# Swapping side chains on a minibinder for a Variovorax acetyltransferase

The target was an acetyltransferase from Variovorax.

Target sequence: MLVWNVLGRFGPRAFSPMRILLLRMFGATIGEGVLICPAIKVLMPWHLNIGAFTAVAEGVDIYNFGQVHIGKNTCVSQGVWLCTGSHDYNVPNFPLIWDDIRVGDGVWLAAQSFVGPGVTIGDGAVVGARSVVTRDLEGWTVYAGNPCALIKPRRRD

Starting binder: SEEDKKEEFAKLVAAYIVFLDYEDNGGSPDDIPDPDEAYEEKSEEERAAYRAGYDEVSPEKREKAFKLFDELIEEAKKR

Computed backbone of the complex, before any changes:
């Protein structure tokens, strides 16, 4: 069973080349075979890099004051929030701060998960639905929860 | 001025996001995005981010983005 079967729900309109064309014209680097669904948000396209054959599902929010790199063959499921920005609560007036997010190759970020500033997610990691990721994740490992915690190794066979 | 050009680019960035929502929802010609309104609806952090993009996006890509967006708006008006 393909956990990535979100792609099977979409017709040609859902994969409009116009979304990709506009992102590239505003400076994003987007690899071949990338699928970008409706209703996504990208704050700064010029800070976005997406590797080949990655799918970005409906309603994904890329709040990218910092750089966001997403590897190849990765699935970013519906409503995932990649948030490079935060506020420093140790300073009056809560000034904006940010840090880069790096998502590796062959990663699955399941629906409505949150990835915070400065997080690196290793190749092959799996993040369960509605998880909150605020620290780096090792590759080929399944994580879930809030705060996000190690569940088990990812099987390759 | 250069500051005026930065603001115009920022309005274009804000407008393209609204335009994608317009297209995704099957919008009518009466709902075609207005770049000034799209820009003013953003937070100041977002507006500042868009203005910063002027220097981070090459002049060639900026010019192509303006031209492409104008073409998309004109095509939407024909619907």
């Amino acid at each position: 069973m393909l956990v990535w079967n979100v792609l099977g729900r979409f017709g040609p309109r859902a994969f409009s080349p116009m979304r990709i064309l506009l992102l590239r014209m505003f400076g994003a680097t987007i690899g071949e075979g990338v699928l970008i669904c409706p209703a996504i948000k990208v704050l700064m396209p010029w800070h976005l890099n997406i590797g080949a054959f990655t799918a970005v599902a409906e309603g994904v929010d890329i709040y990218n004051f910092g750089q966001v790199h997403i590897g190849k063959n990765t699935c970013v499921s519906q409503g995932v929030w990649l948030c490079t920005g935060s506020h420093d609560y140790n300073v009056p007036n809560f000034p904006l701060i940010w840090d880069d997010i790096r998502v590796g190759d062959g990663v699955w970020l399941a629906a409505q998960s949150f990835v915070g500033p400065g997080v690196t997610i290793g190749d092959g990691a799996v993040v369960g639905a509605r998880s909150v990721v605020t620290r780096d994740l090792e590759g080929w490992t399944v994580y879930a929860g809030n705060p996000c915690a190690l569940i088990k190794p990812r099987r390759r066979d | 001025s250069e500051e005026d050009k930065k603001e115009e680019f920022a309005k274009l960035v804000a407008a393209y996001i609204v335009f994608l929502d317009y297209e995704d929802n099957g919008g009518s010609p009466d709902d075609i995005p207005d770049p000034d309104e799209a820009y003013e609806e953003k937070s100041e952090e977002e507006r500042a981010a868009y203005r910063a993009g002027y220097d981070e996006v090459s002049p060639e890509k900026r010019e192509k983005a303006f031209k492409l967006f104008d073409e998309l708006i004109e095509e939407a008006k024909k619907r």

Every structure here was computed rather than measured, so read each binding effect as a prediction.

## E23A and E46Q

The predicted verdict on E23A with E46Q: binding worsened sharply. In the starting binder, Glu23 on helix 1 made a backbone hydrogen bond to the target's Arg13 and lay against its Met18, while Glu46 on helix 3 met target Leu43. The variant could not be placed reliably on the target, and neither swap can be blamed alone.

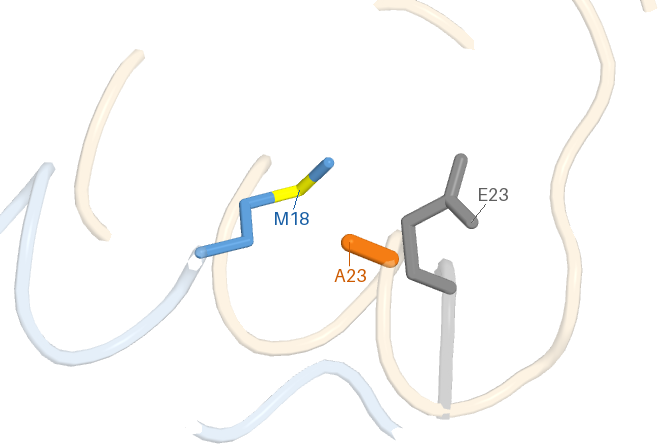
E23A beside target Met18, with the old side chain in gray, the new one in orange and the target in blue. Dashes in these pictures mark polar contacts in a single prediction; the text goes by what most predictions agree on, which may be fewer bonds.

## Y50V

Y50V came out as probably tighter than the starting design in the model. Tyr50, on binder helix 3, had rested against target Leu43, whereas the smaller valine only grazed Leu43 and Trp46.

Elsewhere, binder Glu46 gained packing and a hydrogen bond with target Tyr63, and binder Leu20 took over from Phe19 and Glu23 against target Met18. Removing the bulky ring may have let the helices settle more comfortably. This became the best design so far, and Y50V was carried forward.

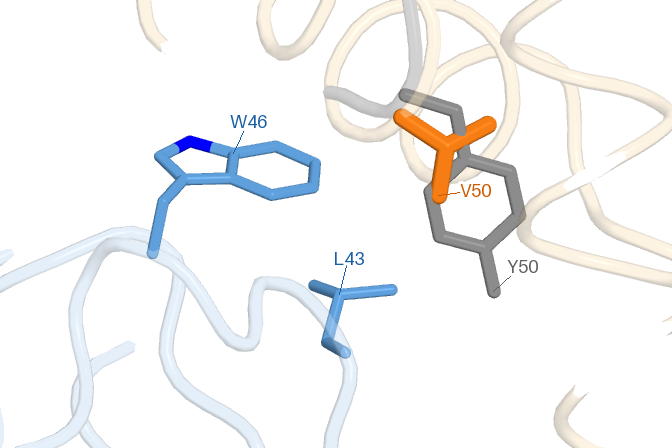
Y50V with target Leu43 and Trp46.

## E56R

With E56R, modelled binding dropped far below that of the best design so far. Glu56, on binder helix 3, had leaned on target Trp46 and hydrogen-bonded to both Trp46 and His47. Arginine kept the packing and the His47 bond but lost the bond to Trp46, and binder Ala49 left target Leu43. A longer, positively charged side chain may fit this spot poorly.

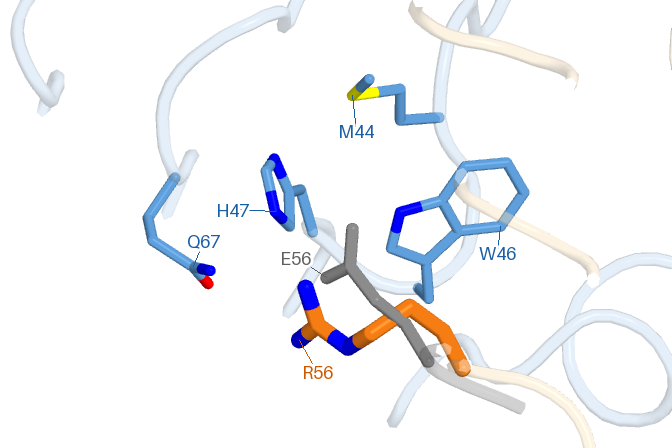
E56R among target Met44, Trp46, His47 and Gln67.

## F9L and A49V

The variant with F9L and A49V behaved as a badly compromised binder in the prediction. Binder Phe9, on helix 1, had touched target Phe26, and binder Ala49, on helix 3, had nestled against target Leu43, Met44 and Phe65. No dependable complex emerged. Losing an aromatic ring or crowding alanine's niche could each be responsible.

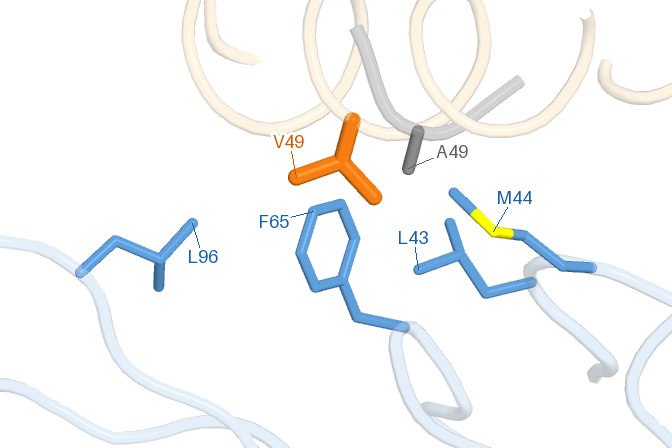
A49V facing target Leu43, Met44, Phe65 and Leu96.

## L12H

For L12H, the computed verdict was much weaker binding. Leu12, on binder helix 1, had sat against target Phe26, and histidine did too. Binder Phe9 and Leu72 gained contacts with target Trp46 and Leu22 respectively, while binder Ala49 lost target Leu43. The likely cost was chemical: a polar ring gives up water to lie against phenylalanine and gets little in return.

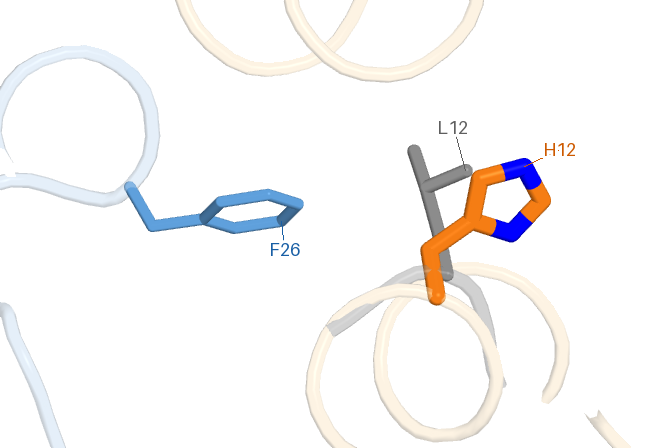
L12H next to target Phe26.

## E56S

E56S was flagged by the model as probably far looser than the best design so far. Serine still touched target Trp46, but the hydrogen bonds from binder Glu56 to target Trp46 and His47 were gone. Those bonds need not be the explanation, since serine is also much shorter and may simply cover too little of the tryptophan.

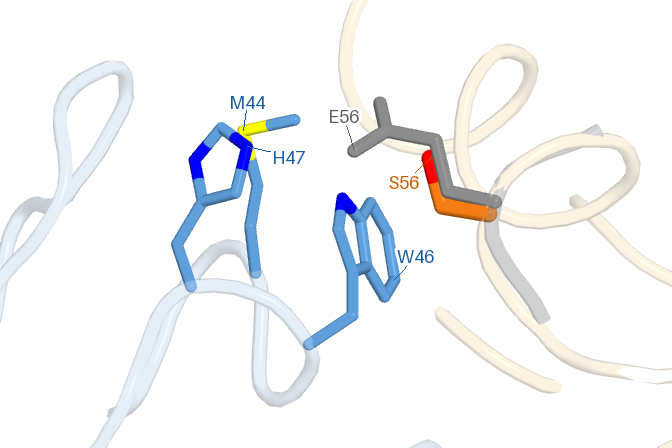
E56S with target Met44, Trp46 and His47.

## K61E and D70V

K61E and D70V were tried together, and predicted binding fell steeply. On binder helix 4, Lys61 had hydrogen-bonded to the backbone of target Arg24, while Asp70 had no consistent partner on the target. Glutamate cannot donate such a bond, and valine is a mediocre helix former. Either might matter, but the modelled complex was too uncertain to tell.

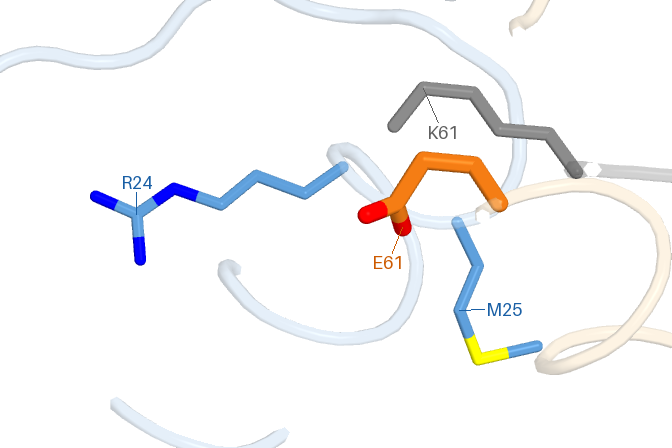
K61E near target Arg24 and Met25.

## L72F

Variant L72F behaved as a weaker binder in the model. Leu72, on binder helix 4, had only brushed target Met18, and phenylalanine made fuller contact with it. Binder Glu46 also reached target Phe65, but binder Ala49 lost target Leu43. The bigger ring may have improved its own contact at the expense of the fit elsewhere.

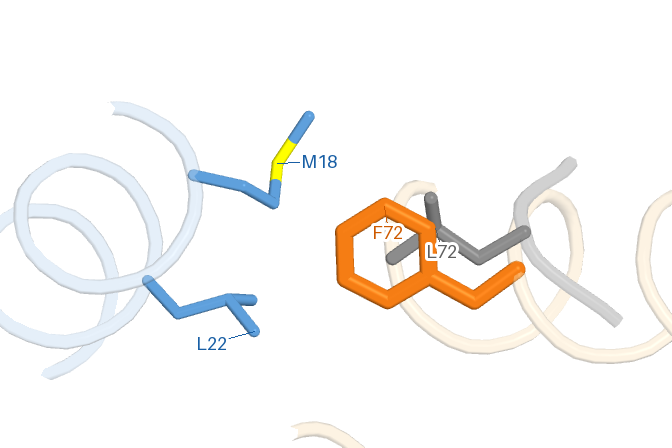
L72F beside target Met18 and Leu22.

## K61L and K64L

The verdict on K61L with K64L: predicted binding worsened greatly. On binder helix 4, Lys61 had bonded to the backbone of target Arg24, and Lys64 had lain along target Met25. Leucines offer hydrocarbon but neither charge nor a side-chain hydrogen bond. With no trustworthy placement of the binder, the cause remained unresolved.

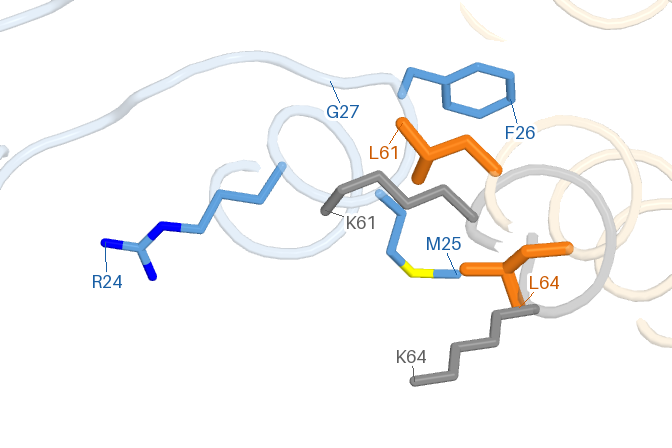
K61L and K64L alongside target Arg24, Met25, Phe26 and Gly27.

## E56Q and K64A

E56Q with K64A was flagged as probably tighter than the best design so far in the prediction. Binder Gln56 stayed against target Trp46 without glutamate's hydrogen bonds to Trp46 and His47, so those bonds were evidently dispensable here. Binder Ala64 only skimmed target Met25, where lysine had packed.

These thinner contacts don't explain the gain, and neither swap was tested alone. Glutamine does preserve glutamate's length, unlike serine or arginine, which may be why it fitted. Both swaps joined Y50V in the new best design so far.

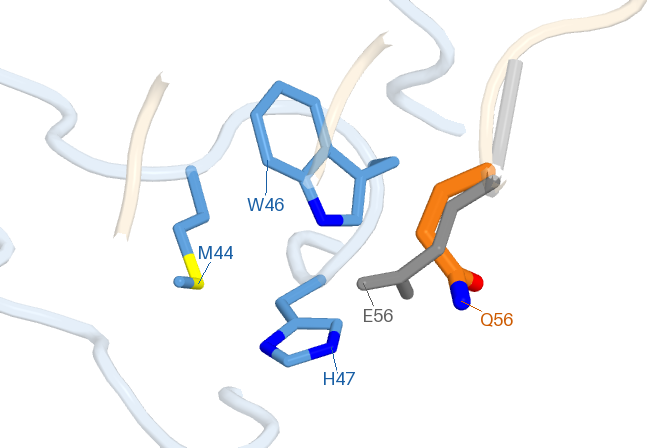
E56Q with target Met44, Trp46 and His47.

## E46L and V57I

When E46L and V57I were tried, computed binding dropped heavily. Binder Glu46 had contacted target Leu43 and Tyr63, hydrogen-bonding to the latter, and Val57, in a binder loop, had touched target Phe26. Leucine cannot make that bond, and isoleucine adds bulk, but there was no reliable structure to show whether either mattered.

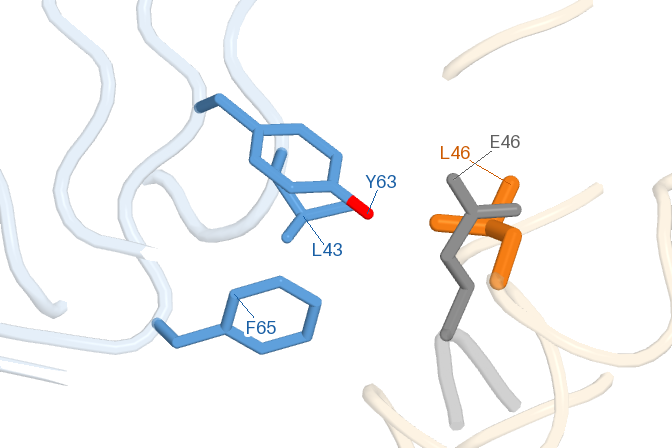
E46L among target Leu43, Tyr63 and Phe65.

## E45A and E46N

The variant carrying E45A and E46N was predicted to be a much poorer binder. On binder helix 3, Glu45 had lain against target Phe65 and Leu96, next to Glu46 on target Leu43 and Tyr63. Both replacements are shorter and may have fallen short of these partners, though the binder's position could not be established.

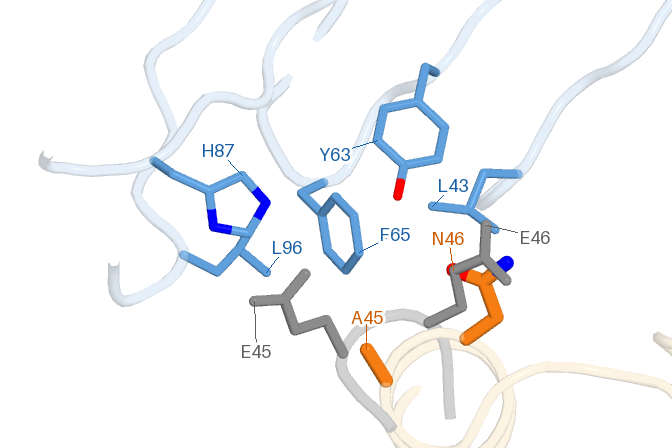
E45A and E46N near target Leu43, Tyr63, Phe65, His87 and Leu96.

## D21K

The modelled verdict for D21K was far worse binding. Asp21, on binder helix 1, had made only glancing contact with target Ala39. Lysine brought a positive charge close to target Lys41, and repulsion plausibly disturbed the wider interface: binder Tyr16 lost target Leu23 and Pro45, and binder Leu68 lost target Leu21.

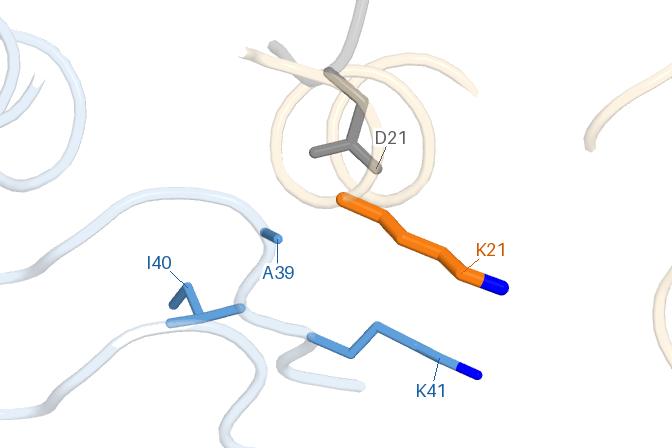
D21K near target Ala39, Ile40 and Lys41, with the old binder overlaid on the new pose.

## V13N

V13N registered in the model as probably much looser than the best design so far. Val13, on binder helix 1, had been tucked against target Phe26 and Trp46. Asparagine is similar in size, but its amide prefers water or hydrogen-bond partners to an aromatic patch. That mismatch is an inference, as the variant yielded no convincing complex.

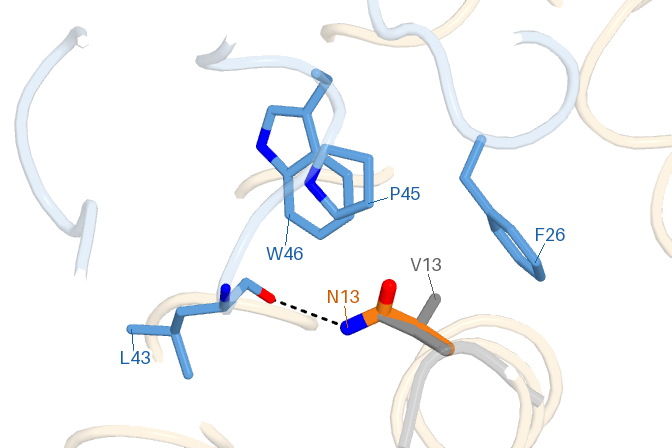
V13N facing target Phe26, Leu43, Pro45 and Trp46.

## G53Y

With G53Y, binding fell sharply, according to the model. Gly53, on binder helix 3, had scarcely reached target Trp46. Tyrosine pressed against target Phe26 and Trp46 and hydrogen-bonded to the Phe26 backbone.

However, binder Phe9 lost target Phe26, binder Tyr16 lost target Leu23, and binder Glu46 lost its bond to target Tyr63 while gaining contact with Phe65. The ring seems to have acted as a wedge where there was little room.

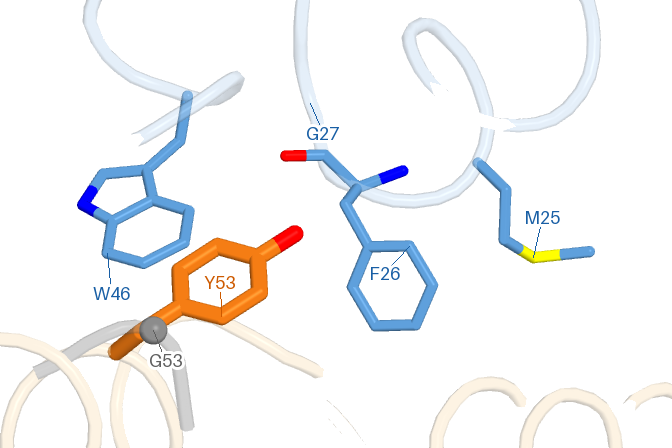
G53Y with target Met25, Phe26, Gly27 and Trp46.

## L20M and E46R

Combining L20M and E46R gave a severely compromised binder in the prediction. On binder helix 1, Met20 kept leucine's contacts with target Arg19 and Leu22 but not Met18. Binder Arg46 still touched target Tyr63, but lost the hydrogen bond and the contact with target Leu43. Binder Ala49 also came away from target Leu43 and Met44. Both helices lost packing, so the blame cannot be assigned to one swap.

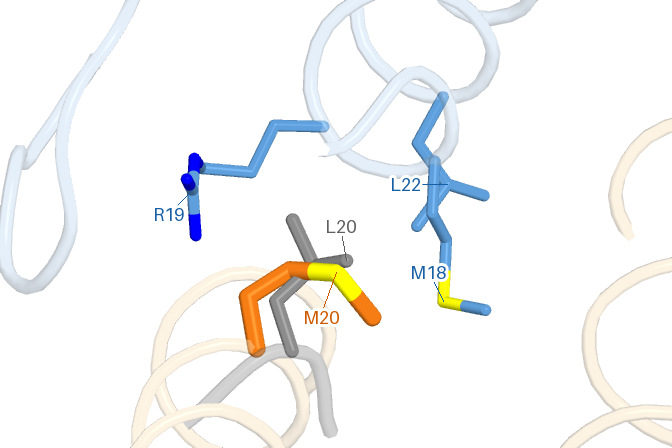
L20M beside target Met18, Arg19 and Leu22.

## L68R

The verdict on L68R: computed binding worsened drastically. Leu68, on binder helix 4, had fitted against target Leu21, Leu22 and Met25. The variant found no well-defined binding position, probably because these nonpolar side chains offer nothing to offset burying arginine's charge.

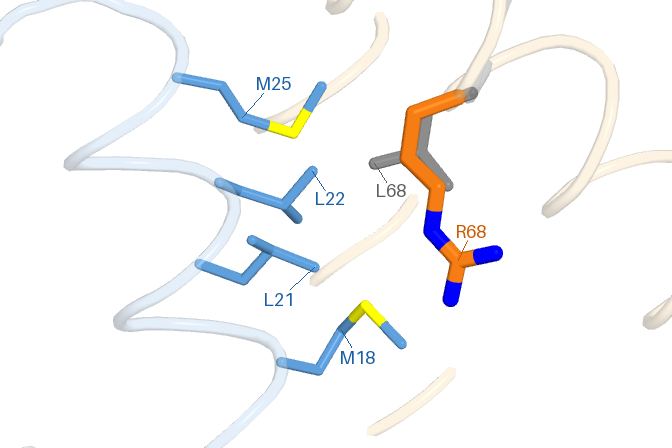
L68R facing target Met18, Leu21, Leu22 and Met25.

## D24I

The prediction flagged D24I as probably far looser than the best design so far. Asp24, on binder helix 1, had formed a salt bridge with target Arg19. Isoleucine instead lay against target Pro12, Phe15 and Arg19, and the binder shifted. Its Tyr16, Ala49 and Leu68 lost target Pro45, Leu43 and Leu21 respectively, suggesting that the charge pair had helped hold it in register.

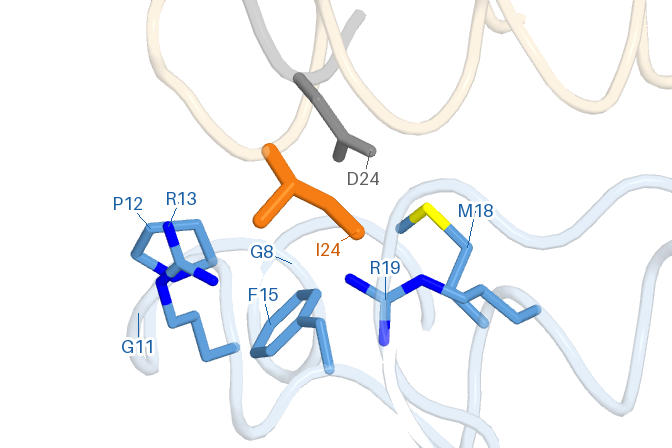
D24I near target Pro12, Arg13, Phe15, Met18 and Arg19.

## I17M

I17M was tried, and modelled binding held about steady. On binder helix 1, methionine kept isoleucine's contact with target Ile40 and added Leu23, while binder Asp21 gained a salt bridge to target Arg19. Binder Leu68 and Leu72 lost target Leu21 and Met18 respectively, perhaps cancelling those gains. The swap was not kept.

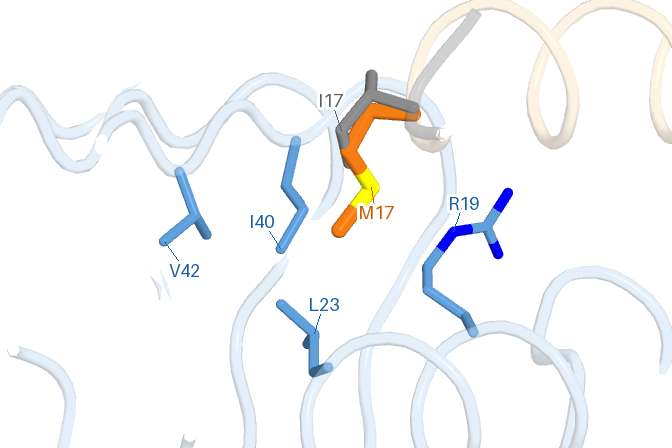
I17M among target Arg19, Leu23, Ile40 and Val42.

## The final design: Y50V, E56Q and K64A

The best design overall carried Y50V, E56Q and K64A. It was predicted to bind far better than the start, with a confidently modelled interface.

Final sequence: SEEDKKEEFAKLVAAYIVFLDYEDNGGSPDDIPDPDEAYEEKSEEERAAVRAGYDQVSPEKREAAFKLFDELIEEAKKR

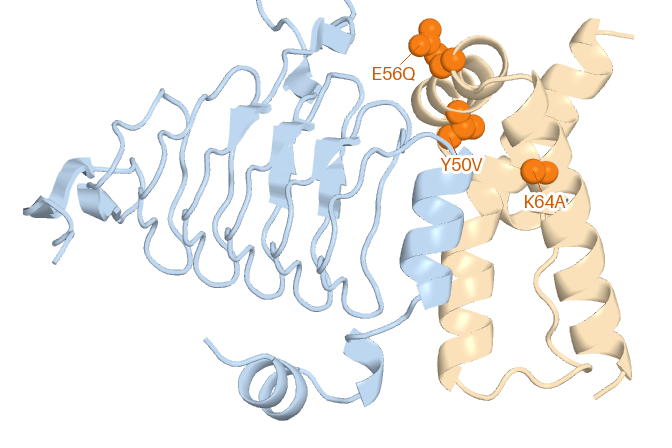
The final complex, with the target in pale blue, the binder in pale orange and the side chains changed by Y50V, E56Q and K64A as orange spheres.

## What this target wants from a binder

The predictions favor nonpolar cover for the target's helical face from Met18 to Phe26, and for its Trp46. On the binder, Phe9, Leu12, Val13, Tyr16, Val57 and Ala65 gathered around target Phe26, while Leu20, Leu68 and Leu72 extended the patch. Polar or charged replacements at binder positions 12, 13 and 68 fared very badly, whereas position 17 accepted either isoleucine or methionine.

On binder helix 3, they favor compact residues: Ala49 against target Leu43, Met44 and Phe65, valine over tyrosine at 50, and glycine over tyrosine at 53. Position 56 appears to suit a side chain of glutamate or glutamine length beside target Trp46, though glutamine's gain came only in company with Ala64. Avoid adding rings just to make contacts, as at binder positions 53 and 72.

Among polar residues, the predictions favor binder Asp24 paired with target Arg19, and no positive charge at binder position 21 near target Lys41. Binder Glu45 against target Phe65 and Leu96, Glu46 bonded to target Tyr63, and Lys61 near target Arg24 also look worth keeping, although each was only ever changed alongside another swap.